The starting design is an 82-residue helical minibinder directed at a bacterial MoaD/ThiS family protein.

Target sequence: MVTVKIIFRGELTRWAGRREVEAELPTGSTIQALGKKLALLCGDSFAKHALTKAGSFQPHVAVFADGVHIGRLNGTQTVLTDGKVELMLLPTYEGG

Starting design: MSRDEKITKGKEYKAEIKKQLRDHAKSGNIEILYDAFANLLKFVTVTEDHEDPELSRLYGESFGLGMLLQKTLDEAEARQNQ

The two are predicted to dock like this:
């Protein structure tokens, strides 16, 4: 199992109802698989604003794995192989 | 971190991101944009406390830079994946 600590920034904190959450996923899971787990953990408000219907992250949500933008890695197909990973979710716009 | 230190750091991160955007415009090197996103995260982090008017103003500026960075990255990634 890999432990993923998800830290929400900006309005995502409000939609998730908390500043952070921890999830456990099988070793080898992708960041894409995490989106579906977050929908279950954080509820409909978060899912509506941060995820697509398919459970992927919306384009405006920047995702950092241990401080590295996932575009520098393998995007949403980035594999979670360490025992503990810190993800940070930053919306790149505020509805205004 | 004190108010003055947050303001100083916020201004430094803003300036670094603006420089990185100019450098990317000259070189086309997408790695510069990823570095700029790391600075954006720091910029947001140091300024997101809204009790001070100057920090609140800097936090507002981070939205504009974030939107510009995201648009620039999307265009660069599209070009790279052709």
């Amino acid at each position: 199992m890999v432990t993923v600590k998800i830290i929400f920034r900006g309005e995502l904190t409000r939609w998730a109802g908390r500043r952070e959450v921890e999830a456990e996923l099988p070793t080898g899971s992708t960041i894409q698989a995490l989106g579906k787990k977050l929908a279950l953990l954080c509820g409909d408000s978060f899912a509506k604003h941060a995820l697509t219907k398919a459970g992927s992250f919306q384009p405006h949500v920047a995702v950092f794995a241990d401080g590295v933008h996932i575009g520098r890695l393998n995007g949403t197909q980035t594999v979670l192989t360490d025992g503990k990973v810190e993800l940070m979710l930053l919306p790149t716009y505020e509805g205004g | 971190m004190s108010r003055d230190e947050k303001i100083t750091k916020g201004k430094e991160y803003k300036a670094e991101i603006k420089k990185q955007l100019r450098d990317h415009a000259k070189s086309g090197n997408i790695e510069i944009l990823y570095d700029a996103f790391a600075n954006l995260l720091k910029f947001v982090t140091v300024t997101e406390d809204h009790e001070d008017p100057e920090l609140s103003r800097l936090y507002g500026e981070s939205f504009g830079l974030g939107m510009l960075l995201q648009k620039t990255l999307d265009e660069a990634e599209a070009r790279q994946n052709q």

The binder meets the target through its second and third helices. On helix 2, Glu31 and Asp35 form salt bridges with target Arg72, and Tyr34 lies against target His69, Gly71 and Arg72. Phe37, Leu40, Leu41 and Val44 cover a hydrophobic patch formed by the target's Ala62, Phe64, Met88 and Leu90, while Thr45 and Glu48 engage target Arg9. From helix 3, Phe63, Met67 and Gln70 reach the target's C-terminal tail, from Thr92 to Glu94. All structures and binding changes described here are computed, and none has been measured in the laboratory.

## Round 1: Phe37 to Leu

Mutating Phe37 to Leu, in helix 2, is predicted to be deleterious. The original ring rests on target Ala62, Phe64 and His69, which the smaller leucine may cover less well in this sequence. The variant has no reliable modelled pose to confirm this.

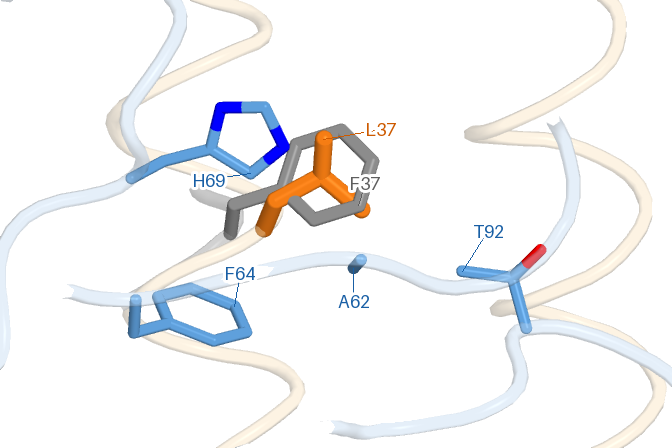
Phe37 to Leu beside target Ala62, Phe64, His69 and Thr92, with the old side chain gray, the new one orange and target residues blue. Here and below, any dashes link polar atoms that lie close in one sampled model; the discussion ignores those that don't recur across predictions.

## Round 2: Tyr34 to Glu

Changing Tyr34 to Glu brings a large predicted loss. Tyrosine lies across target His69, Gly71 and Arg72 and hydrogen-bonds to the Gly71 backbone. The variant cannot be placed with confidence, which suggests that a negative charge near the arginine does not make up for the ring.

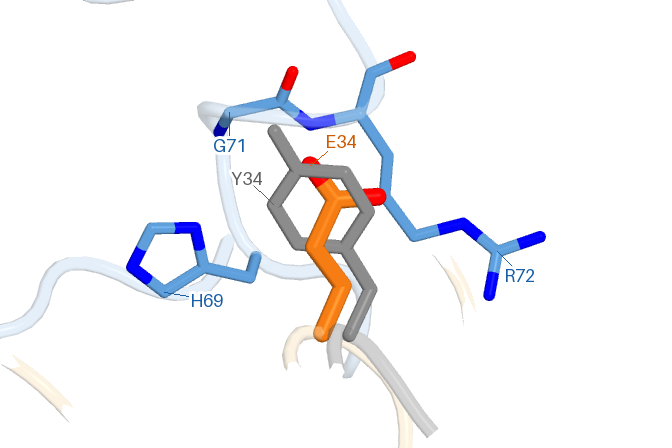
Tyr34 to Glu near target His69, Gly71 and Arg72.

## Round 3: Tyr34 to Trp

Tyr34 to Trp is predicted to be neutral, and the starting sequence remains the working design. The indole covers the same target residues, although the hydrogen bond to Gly71 disappears, as does a backbone hydrogen bond between binder Glu31 and target Arg72. Aromatic packing may matter more here than either bond.

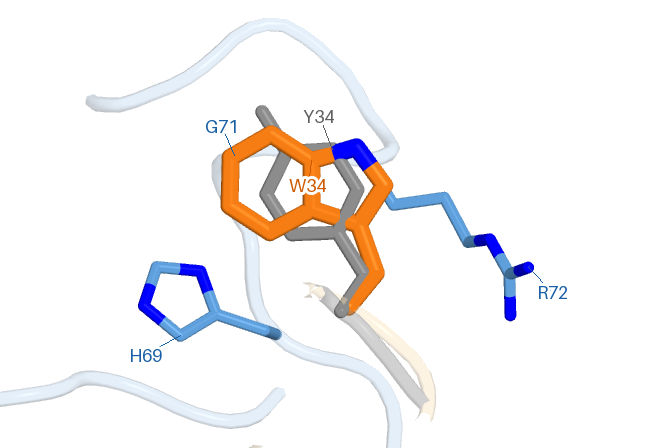
Tyr34 to Trp near target His69, Gly71 and Arg72.

## Round 4: Glu31 to Ile and Tyr34 to Gln

With Glu31 to Ile and Tyr34 to Gln together, the variant scores far below the working design. It gives up both a salt bridge to target Arg72 and the neighbouring ring, and its pose is uncertain. Loss of the ring is a plausible cause, but the mutations are not separated.

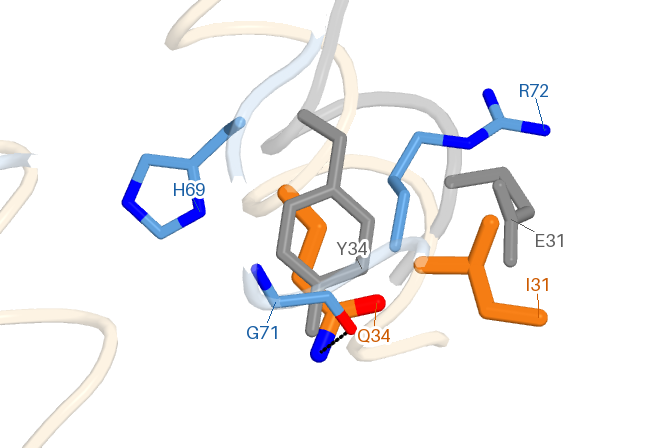
Glu31 to Ile and Tyr34 to Gln near target His69, Gly71 and Arg72.

## Round 5: Glu31 to Leu

Glu31 to Leu yields a large predicted gain and enters the working design. The salt bridge and backbone hydrogen bond with target Arg72 give way to packing against that residue, and binder Tyr34 loses its bond to target Gly71. Arginine has a long aliphatic stem, and covering it may be worth more than an additional charge pair when binder Asp35 already supplies one.

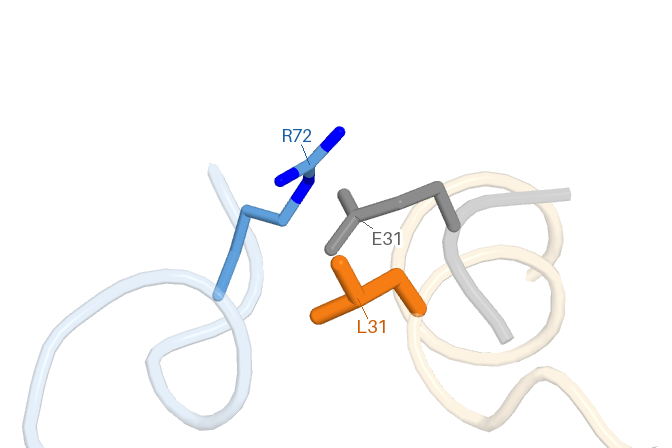
Glu31 to Leu beside target Arg72.

## Round 6: Asp35 to Asn and Phe63 to Tyr

The predicted effect of Asp35 to Asn with Phe63 to Tyr is strongly negative. Asparagine cannot maintain the salt bridge to target Arg72, while tyrosine adds a hydroxyl to the helix 3 ring that contacts target Glu94. No dependable pose emerges, and either mutation could be responsible.

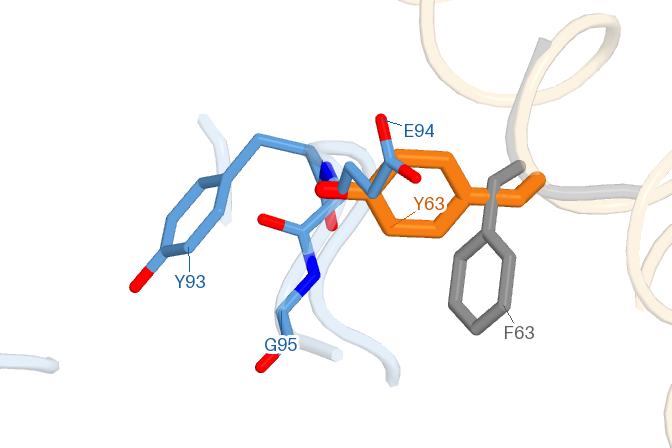
Phe63 to Tyr, overlaid on the earlier pose, near target Tyr93, Glu94 and Gly95.

## Round 7: Ala38 to Met and Val44 to Trp

Combining Ala38 to Met with Val44 to Trp is predicted to be highly deleterious. In helix 2, the alanine only grazes target Phe64 and Gly67, and the valine sits against target Leu90. Both replacements are much larger, so crowding at either site could explain why the binder no longer docks convincingly.

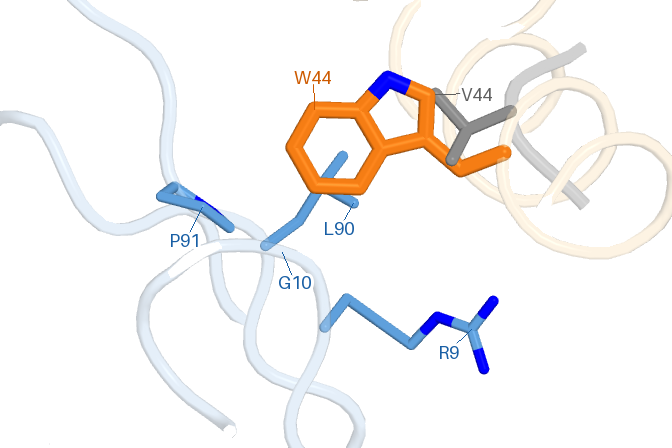
Val44 to Trp near target Arg9, Gly10, Leu90 and Pro91.

## Round 8: Gln70 to Glu

Gln70 to Glu, in helix 3, scores below the working design. The glutamine by now hydrogen-bonds to target Thr92 and the Pro59 backbone, and packs against His60 and Thr92; glutamate makes only marginal contact with them. A carboxylate cannot donate a hydrogen bond to a backbone carbonyl as an amide can, which probably explains the difference.

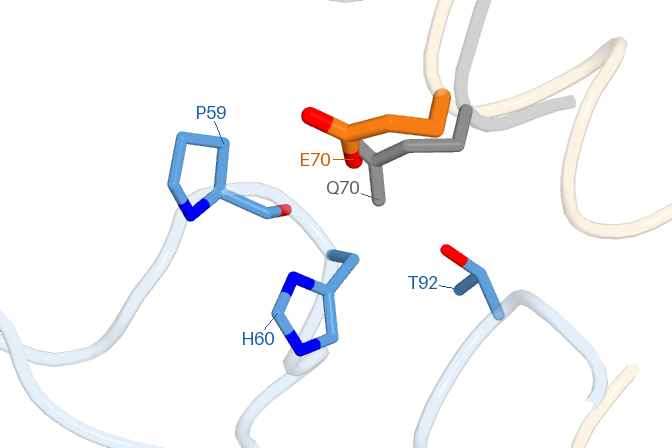
Gln70 to Glu near target Pro59, His60 and Thr92.

## Round 9: Leu31 to Glu and Tyr34 to Lys

A large predicted loss follows Leu31 to Glu paired with Tyr34 to Lys. The first reverses the favourable mutation of round 5, and the second replaces the ring with a positive charge close to target Arg72. Both may contribute, though the pose is too uncertain to interpret.

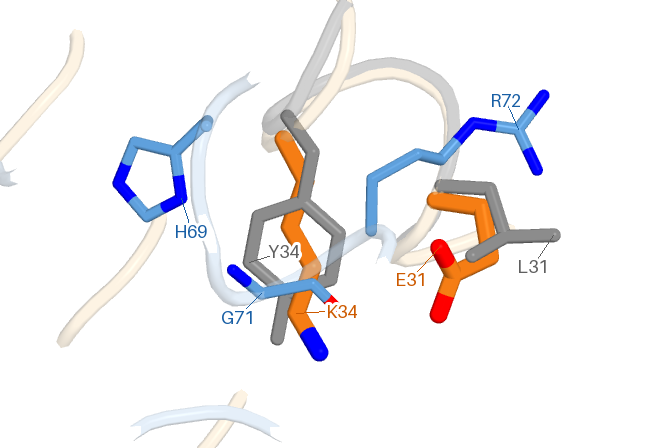
Leu31 to Glu and Tyr34 to Lys, overlaid on the earlier pose, near target His69, Gly71 and Arg72.

## Round 10: Phe37 to Tyr

For Phe37 to Tyr, the predicted effect is sharply negative. Both rings contact target Ala62, Phe64, His69 and Thr92, and binder Phe63 even gains contact with target Tyr93. The contacts therefore do not explain the result, although burying a hydroxyl in a largely nonpolar site could be costly.

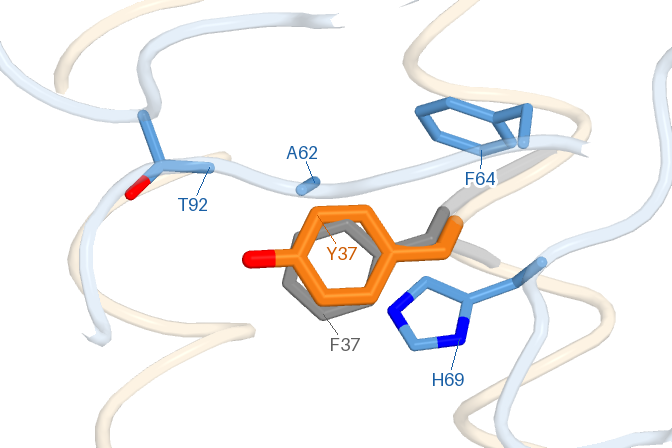
Phe37 to Tyr among target Ala62, Phe64, His69 and Thr92.

## Round 11: Tyr34 to Phe

Tyr34 to Phe produces a predicted loss. Packing against target His69, Gly71 and Arg72 persists, and the bond to Gly71 is already absent from the working design, so no lost contact accounts for it. Since tryptophan is tolerated in round 3, this site may prefer a larger ring system or one with a polar group.

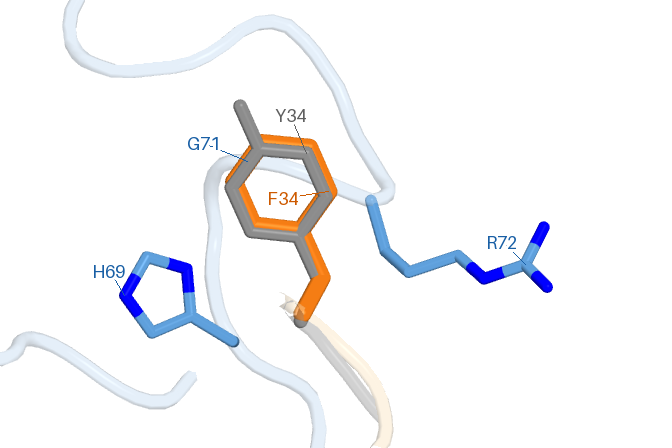
Tyr34 to Phe near target His69, Gly71 and Arg72.

## Round 12: Leu40 to Arg

Replacing Leu40 with Arg is predicted to be strongly deleterious. This helix 2 leucine rests on target Leu90, and the variant finds no well-defined pose. A long, charged side chain is presumably hard to accommodate against that hydrophobic surface.

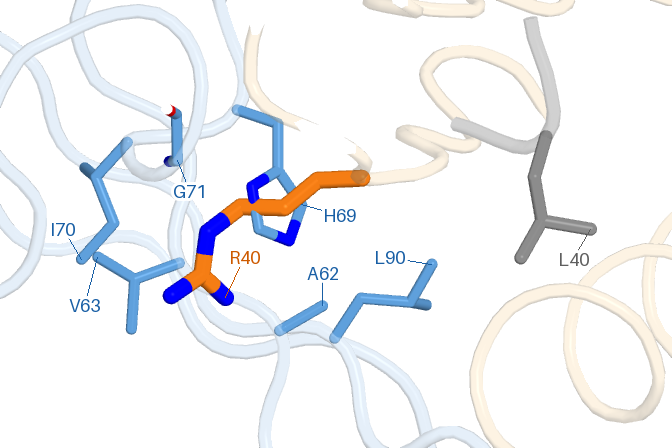
Leu40 to Arg, overlaid on the earlier pose, near target Ala62, Val63, His69 and Leu90.

## Round 13: Phe37 to Leu and Phe63 to His

Phe37 to Leu together with Phe63 to His is predicted to be beneficial, and both mutations join Leu31 in the working design. Leu37 keeps target Phe64 and His69 but gives up Ala62 and Thr92, while His63 leaves target Glu94 and only brushes Thr92. These reduced contacts do not explain the gain. Leu37 alone is unfavourable in round 1, so its effect may depend on His63, Leu31 or both; neither new mutation can be credited individually.

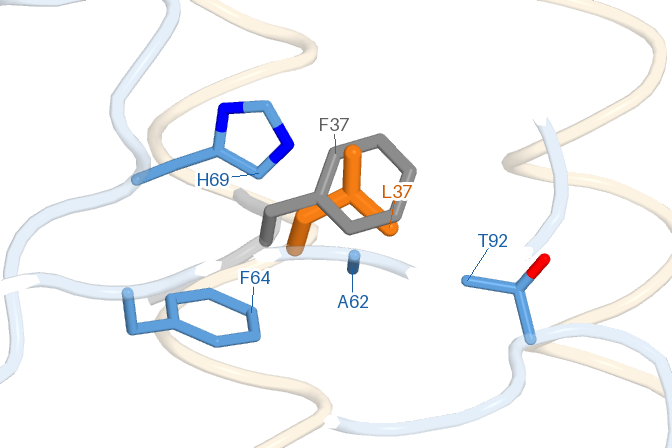
Phe37 to Leu among target Ala62, Phe64, His69 and Thr92.

## Round 14: Leu41 to Ala and Lys71 to Glu

The variant carrying Leu41 to Ala and Lys71 to Glu scores below the working design. In helix 2, alanine retains target Phe64 but no longer reaches Met88. Binder position 71, in helix 3, has no persistent target contact with either side chain, making the shortened residue 41 the likelier cause.

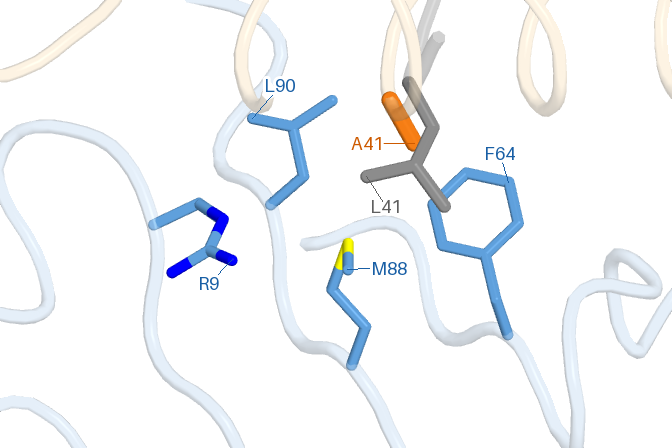
Leu41 to Ala near target Arg9, Phe64, Met88 and Leu90.

## Round 15: Leu41 to Ala

On its own, Leu41 to Ala also has a negative predicted effect. Contact with target Met88 is again lost, and binder Met67 no longer packs against target Tyr93. This mutation thus suffices for a loss, probably because a methyl group cannot span Phe64 and Met88.

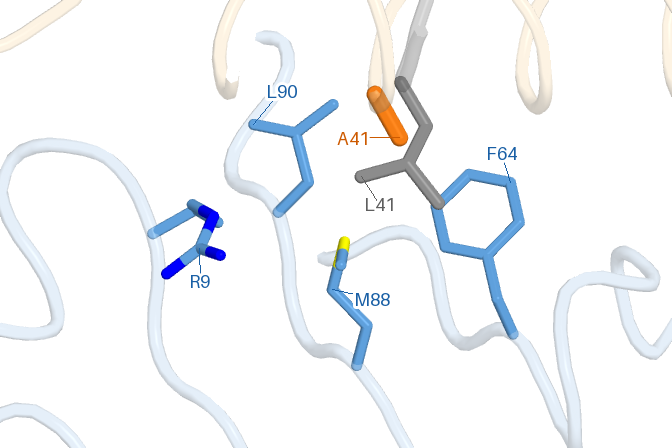
Leu41 to Ala beside target Phe64 and Met88, with Arg9 and Leu90 also shown.

## Round 16: Gln70 to Leu

Gln70 to Leu leads to a large predicted loss. Leucine cannot form the side-chain hydrogen bonds to target Pro59 and Thr92, and the complex is not reliably modelled. Taken with round 8, this suggests that the site needs the amide's ability to donate hydrogen bonds.

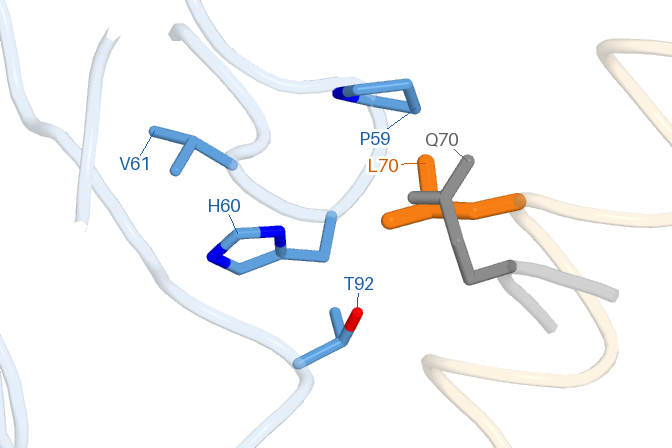
Gln70 to Leu near target Pro59, His60, Val61 and Thr92.

## Round 17: Leu41 to Ala and Met67 to Tyr

Leu41 to Ala with Met67 to Tyr is predicted to be deleterious. Like methionine, Tyr67 in helix 3 packs against target Tyr93 and keeps a main-chain hydrogen bond with Thr92, and a salt bridge appears between binder Asp49 and target Arg19. These contacts apparently do not offset Ala41, which again falls short of target Met88.

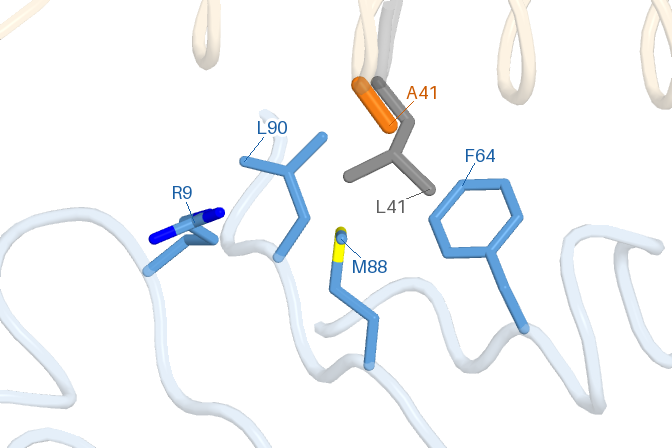
Leu41 to Ala near target Arg9, Phe64, Met88 and Leu90.

## What the target favours

The best design is that of round 13, which carries Glu31 to Leu, Phe37 to Leu and Phe63 to His. It scores far above the starting design, and its interface is modelled with confidence.

Final design: MSRDEKITKGKEYKAEIKKQLRDHAKSGNILILYDALANLLKFVTVTEDHEDPELSRLYGESHGLGMLLQKTLDEAEARQNQ

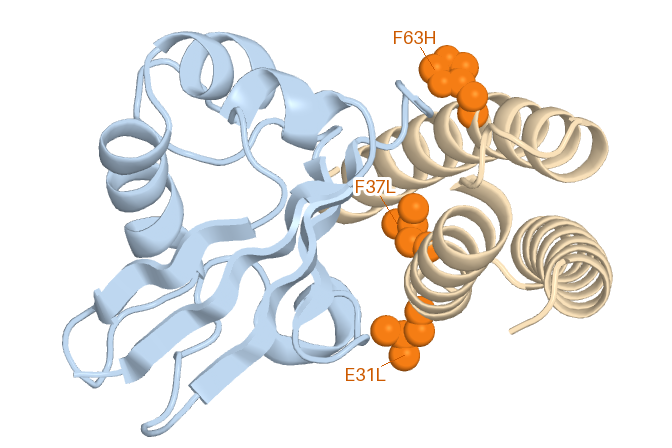
The final complex, with the target pale blue, the binder pale orange and side chains that differ from the start as orange spheres.

Around target Arg72, the predictions favour leucine at binder position 31 and tyrosine at 34, where tryptophan is tolerated in the starting sequence. Asp35 supplies the salt bridge, though it is never changed alone. Over the target's hydrophobic patch, they favour nonpolar side chains: Leu40 and Val44 on Leu90, Leu41 across Phe64 and Met88, and Leu37 when accompanied by Leu31 and His63. Binder Thr45 and Glu48 hold target Arg9 but remain untested. In helix 3, position 70 prefers glutamine, which links target Pro59 and Thr92, while position 67 anchors the target's tail through its backbone.

The predictions argue against phenylalanine or a non-aromatic residue at binder position 34, tyrosine at 37, arginine at 40, alanine at 41, glutamate or leucine at 70, and added bulk at 38 and 44 together.